The target is PqqD from Alphaproteobacteria, a peptide chaperone in the biosynthesis of pyrroloquinoline quinone. Its site here is a set of strands and their connecting loops, bordered by helices.

Target sequence: MTPATVPHLPRGVRLHHDRVRGTMVLLAPERALMLDEVGAAILGRVDGAAEVGQIAESLAQEYDAPLAEVSADVAEFLSDLARERLVDLHG

Starting 67-residue minibinder: RAYYIFEGDGNWDEENILKFLRPLGEYVETEEEFLEIMRILVGDDEIFEEYKEDFLKIYRKYRKEQQ

Computed backbone of the complex, before any changes:
Amino acid sequence: MTPATVPHLPRGVRLHHDRVRGTMVLLAPERALMLDEVGAAILGRVDGAAEVGQIAESLAQEYDAPLAEVSADVAEFLSDLARERLVDLHG
Amino acid sequence: RAYYIFEGDGNWDEENILKFLRPLGEYVETEEEFLEIMRILVGDDEIFEEYKEDFLKIYRKYRKEQQ
């Protein structure tokens, strides 16, 4: 995975926004996962066009956090989901 | 982080549906929300439409028990 990698939600995998609690659930066939605030922020920027580096820059700016730490967190989170086949990584 | 709430076994009986409804109860307040989630979890639109009313009966029983 590099900063130029483009993450994408596979067919049949969707984010579900709970408007009552303002939290996010990741849904796939036979699986449901609860997302914490950071996980929801990362996946909310996954649209099949934004690069991992761009996602990390956007998050680092929004949370006023070091880009290097955010980049590592984004890469680790997306890699974990890719291993579960909940995210596809292109590039 | 992402935390597994539910991982299915391919069967959609009442017991399996309740396995995701109980942890998500506060998130699934309407029949429309429940059906949207079921369509995704079933993963096959034809199977979903065939059993939709059976799924709704389970949801309504669950909501009644929550009151």

All structures and binding effects below come from computation, not from experiment. Each variant is compared with the baseline, the best design up to that point.

What follows from R1->N/F6->Y/E7->D? In the binder, R1 hydrogen-bonds to target D36, F6 pairs its backbone with target A32 and rests on E30, and E7 only grazes the target.

Prediction: The modelled interaction gets weaker, with no reliable placement of the binder. All three substitutions lie in or beside its first strand, so disturbed strand pairing is a possible cause.

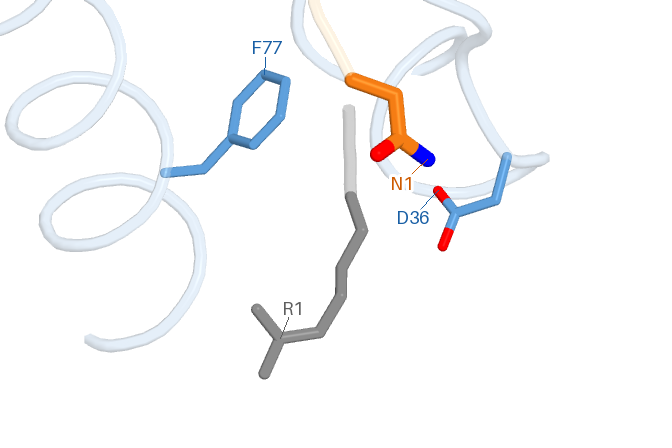
R1->N overlaid on the earlier pose near target D36 and F77, with the old side chain gray, the new one orange and target residues blue. Only one of the repeated predictions is pictured each time, with dashes for its possible hydrogen bonds; the discussion ignores those that don't recur across predictions.

How does Y27->F/I40->V fare? Binder Y27 lies against target D18 and R21, and binder I40 against target R14, L27 and A28.

Prediction: Modelled binding is about unchanged, and the baseline stays. F27 adds target V20 to its contacts and V40 keeps the same partners, suggesting that neither the hydroxyl nor the extra carbon is essential.

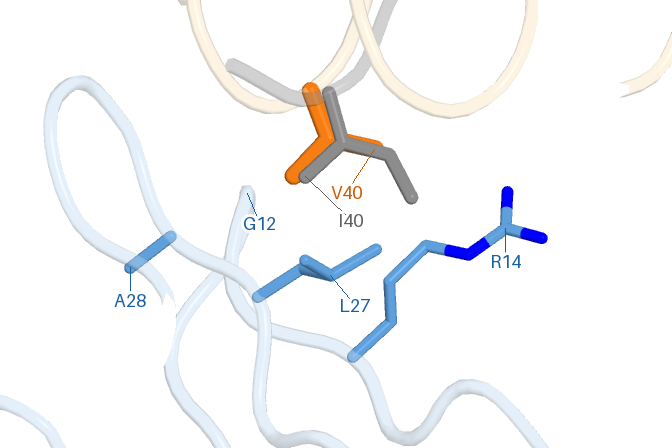
I40->V beside target G12, R14, L27 and A28.

What about G8->N/I40->M? Binder G8 makes a backbone hydrogen bond with target E30, and I40 sits against target R14, L27 and A28.

Prediction: The modelled interaction weakens, and the pose becomes uncertain. The loop may need glycine's backbone freedom, or methionine may be too long for its space.

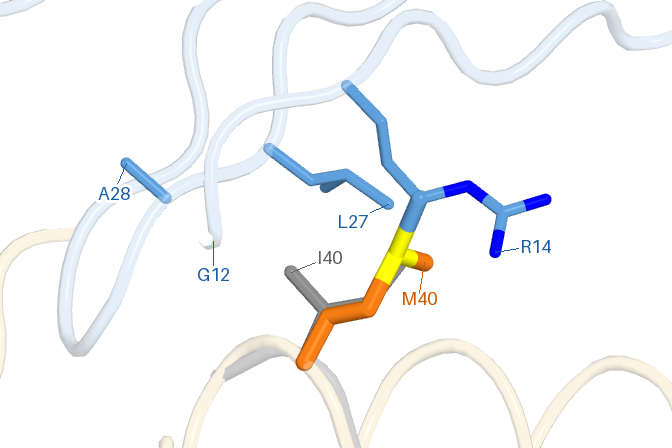
I40->M with target G12, R14, L27 and A28.

What does R1->F/G8->R/L41->F do? Binder R1 bonds to target D36. Binder G8 and L41 both bond to the backbone of target E30, and L41 also leans on target R31.

Prediction: Binding is weaker in the model, which finds no dependable pose. Added bulk on either side of target E30 could obstruct the backbone bonds, though the substitutions cannot be judged separately.

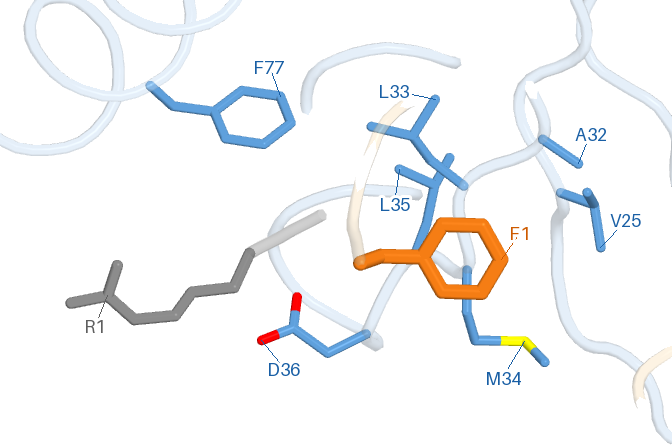
R1->F superimposed on the earlier pose, with target V25, A32 to D36 and F77.

How does the binder respond to E26->L/E36->K/L41->R? Its E26 forms a salt bridge with target R21, its E36 brushes target R14, and its L41 meets target E30 and R31.

Prediction: A weaker modelled interaction results, without a settled pose. The variant removes an acid and adds positive charges near target arginines, so repulsion is plausible.

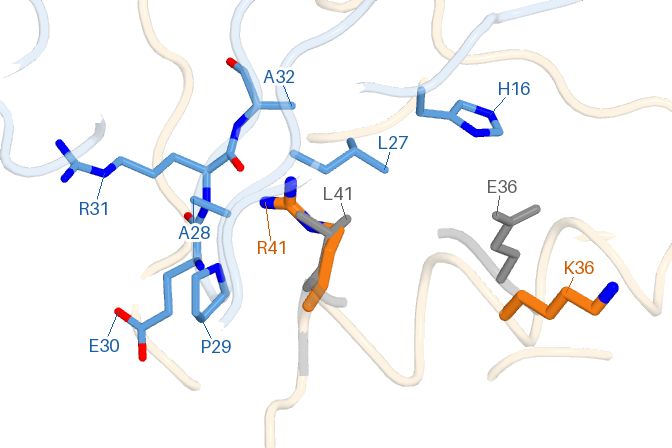
L41->R and E36->K near target H16 and L27 to A32.

What comes of Y3->L/D9->E? Binder Y3 pairs with the backbone of target M34, and the backbone of binder D9 bonds to target E30.

Prediction: The modelled interaction is weaker and the binder's position unclear. Both original contacts use the backbone, so they do not explain the loss.

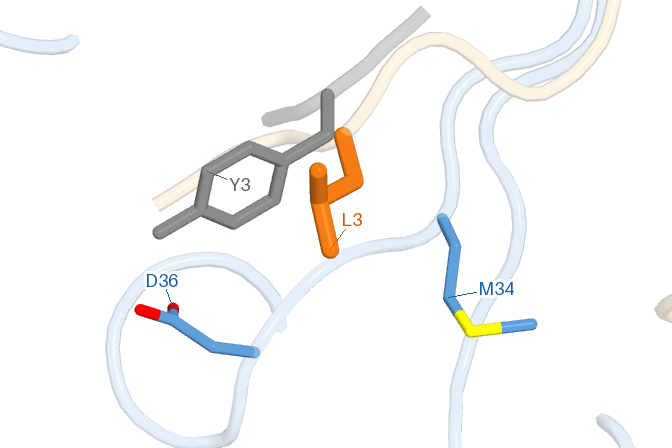
Y3->L next to target M34 and D36.

What is the effect of Y4->L/D13->N? Binder Y4 hydrogen-bonds to target R31 and E84 and covers R31 and L33, while binder D13 has no lasting target contact.

Prediction: The modelled interaction holds roughly level, and the baseline is kept. L4 retains the packing without the hydrogen bonds. Binder E26 loses target R21 while binder E33 gains a bond to target H16, so losses and gains may cancel.

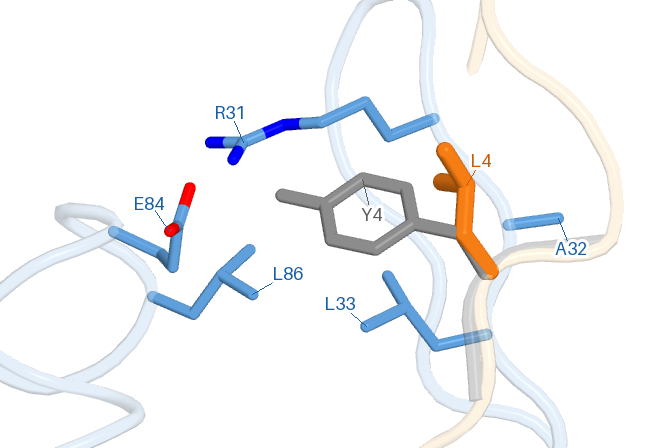
Y4->L among target R31, A32, L33, E84 and L86.

Where does G8->Y/I40->Y lead? Binder G8 bonds to target E30, and I40 contacts target R14, L27 and A28.

Prediction: Modelled binding weakens, with no trustworthy pose. As with G8->N/I40->M, both positions grow, and either might lack the room.

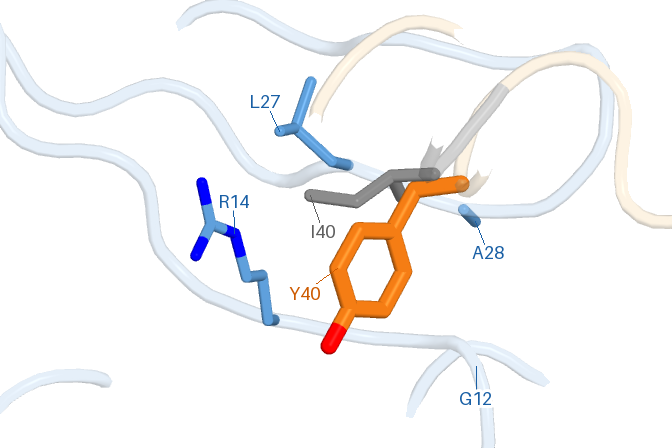
I40->Y facing target G12, R14, L27 and A28.

And Y3->V/L41->Y? Binder Y3 pairs with target M34, while L41 bonds to target E30 and rests on R31.

Prediction: The model gives a weaker interaction and cannot place the binder reliably. Valine usually suits a strand, which makes the ring at 41 the likelier, though unproven, cause.

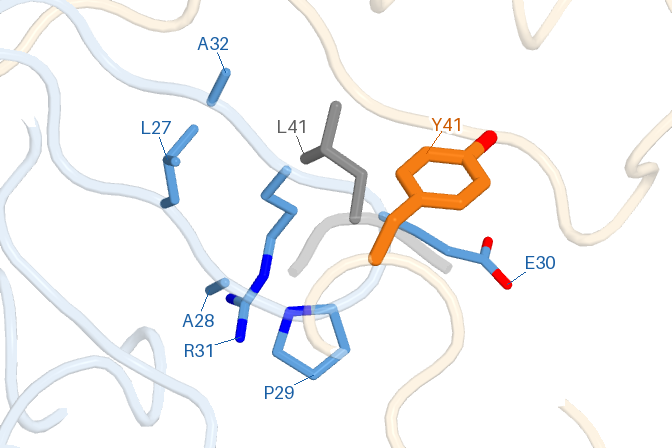
L41->Y alongside target L27 to A32.

What happens with R1->L/I5->T/E26->Y? Binder R1 bonds to target D36, I5 lies across target A32, L33 and M34, and E26 pairs with target R21.

Prediction: The modelled interaction becomes weaker, and no clear pose emerges. Threonine offers the target strand less nonpolar surface, and two charges disappear as well. Any of these could matter.

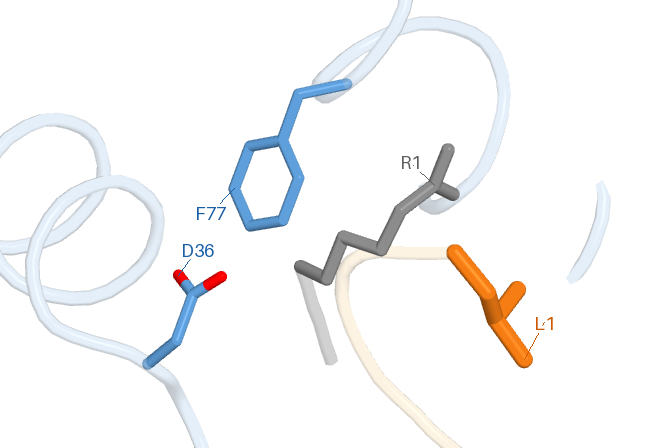
R1->L laid onto the earlier pose near target D36 and F77.

How does F20->M/Y27->M/I40->T compare? Binder F20 makes no steady target contact, Y27 touches target D18 and R21, and I40 touches target R14, L27 and A28.

Prediction: The modelled interaction gets stronger, and this variant becomes the baseline. T40 hydrogen-bonds to target R14 while still touching L27 and A28. Binder M27 settles on target H16, D18 and V25, and the backbone of binder P23 bonds to target R21. A small hydroxyl-bearing residue and a flexible one seem to suit this partly polar surface, but the credit cannot be divided.

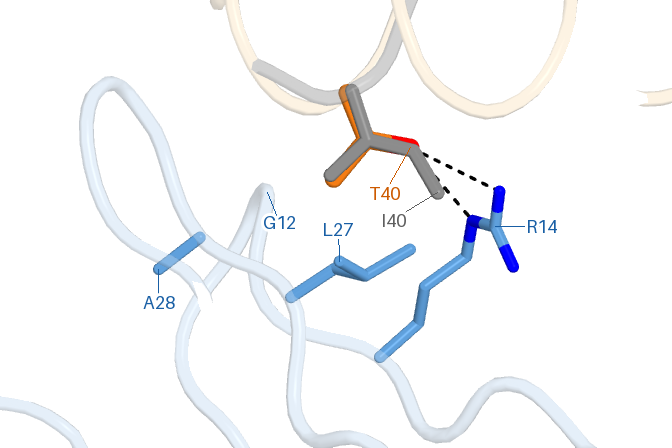
I40->T with target G12, R14, L27 and A28.

What does Y3->K/V28->I bring? Binder Y3 pairs with the backbone of target M34, and binder V28 has no regular target partner.

Prediction: The modelled interaction gets much stronger, and both substitutions enter the baseline. K3 keeps the backbone bond, and I28 stays off the target. The gain appears at binder R1, which gives up one bond to target D36 but now lies on V38 and F77 and forms a salt bridge with D73. Either substitution may help it settle there indirectly.

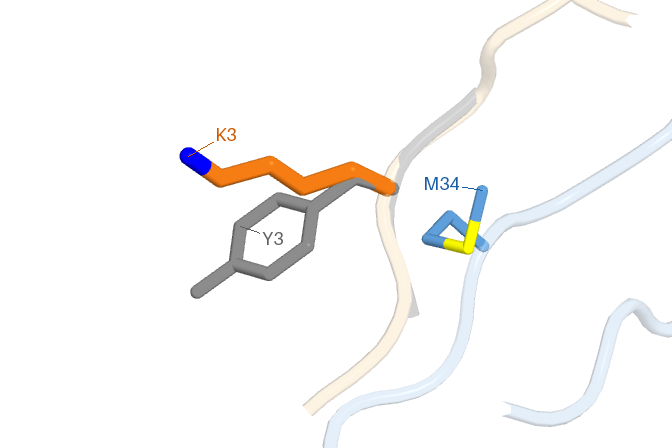
Y3->K beside target M34.

What results from K3->F/L41->Y? Binder K3 pairs with target M34, and L41 contacts target E30 and R31.

Prediction: Modelled binding is far weaker, and the pose is no longer dependable. Every ring tried at 41 accompanies a loss, consistent with crowding, although removing K3 may also contribute.

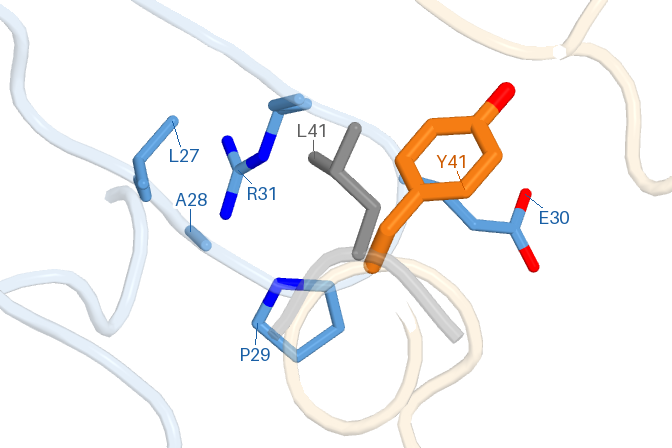
L41->Y near target L27 to R31.

How about Y4->F/E26->N/L41->M? Binder Y4 covers target R31 and L33 and bonds to E84, E26 now only skims target V20 and R21, and L41 meets target E30 and R31.

Prediction: The modelled interaction gets much weaker. F4 touches target E84 without bonding, N26 remains marginal, and M41 spreads onto target E30 and A32. Binder E33 and I37 both lose target H16. Since Y4->L also lacks the hydroxyl yet is tolerated in its variant, a shift of the binder's second helix seems the better explanation.

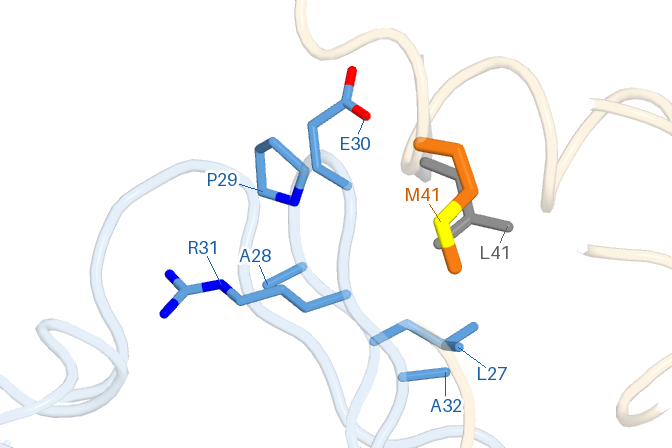
L41->M against target L27 to A32.

What changes with K3->H/M27->I/I37->V? Binder K3 pairs with target M34, M27 rests on target H16, D18 and V25, and I37 on target H16 and L27.

Prediction: A weaker interaction is computed. H3 adds packing on target M34 and I27 keeps its partners, but V37 no longer reaches target H16. Bonds from binder P23, E29 and E33 to target R21, R19 and H16, respectively, also vanish, suggesting that the helices sit less snugly.

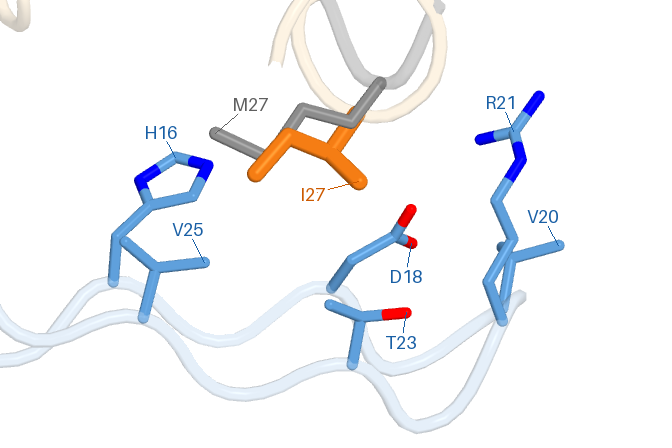
M27->I among target H16, D18, V20, R21, T23 and V25.

What does R1->H/E33->R do? Binder R1 touches target D36, V38, G39 and F77 and pairs with D73, while binder E33 bonds to target H16.

Prediction: The modelled interaction weakens sharply. H1 keeps those neighbors, but a hydrogen bond replaces the salt bridge to target D73. Binder R33 still bonds to target H16 yet brings positive charge near target R19. Poorer charge matching at either place could be responsible.

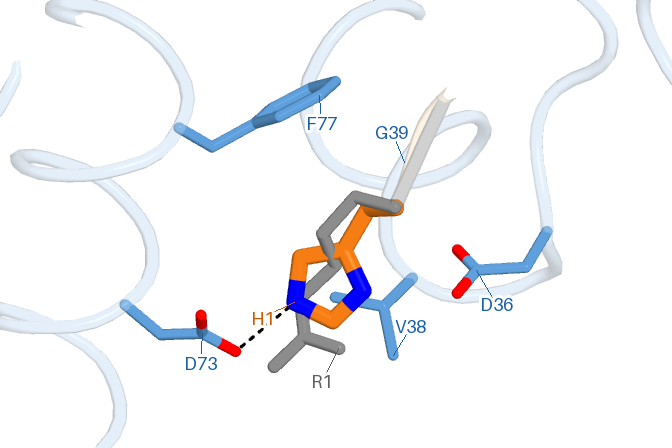
R1->H with target D36, V38, G39, D73 and F77.

What is the result of I47->F/Y51->N? Both residues are in the binder's third helix, with no steady target contact.

Prediction: The modelled interaction grows stronger, and the baseline takes both substitutions. Neither new residue engages the target, although binder L24 now touches target A32. Repacking within the binder is possible, but the contacts say little about why.

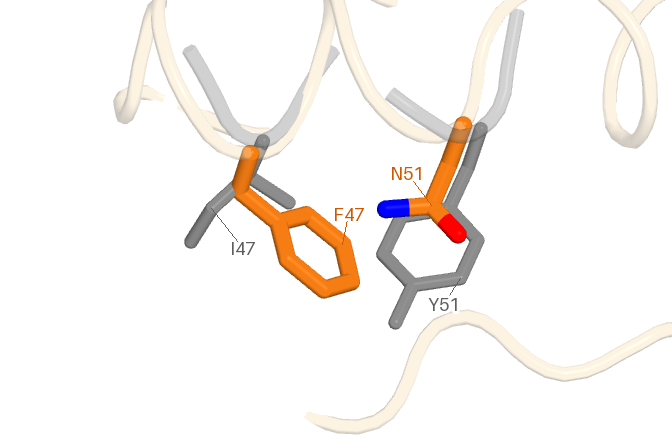
I47->F and Y51->N, with no target residue near enough to draw.

The best design carries Y3->K/F20->M/Y27->M/V28->I/I40->T/I47->F/Y51->N, and its predicted interaction is much stronger than the starting design's.

Final sequence: RAKYIFEGDGNWDEENILKMLRPLGEMIETEEEFLEIMRTLVGDDEFFEENKEDFLKIYRKYRKEQQ

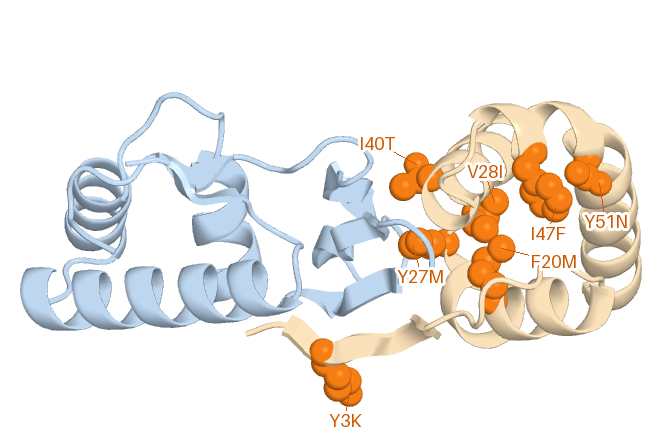
The final complex, with the target pale blue, the binder pale orange and side chains that differ from the start as orange spheres.

The predictions favor a binder whose first strand pairs with target A32 and M34, with nonpolar packing from I5 and from tyrosine or leucine at 4. At its tip, they favor arginine at 1, reaching target D73 over V38 and F77, and lysine at 3, which is introduced together with I28. Target E30 is held by the loop containing G8 and by the backbone of L41.

On the binder's helices, the predictions favor methionine at 27, glutamate at 33 and isoleucine at 37 around target H16, a compact residue such as threonine at 40 beside target R14, and leucine at 41. They disfavor replacing R1, G8 or L41, enlarging position 40, and adding positive charge near target R19 or R31. Every variant combines substitutions, so each single-position preference remains an inference.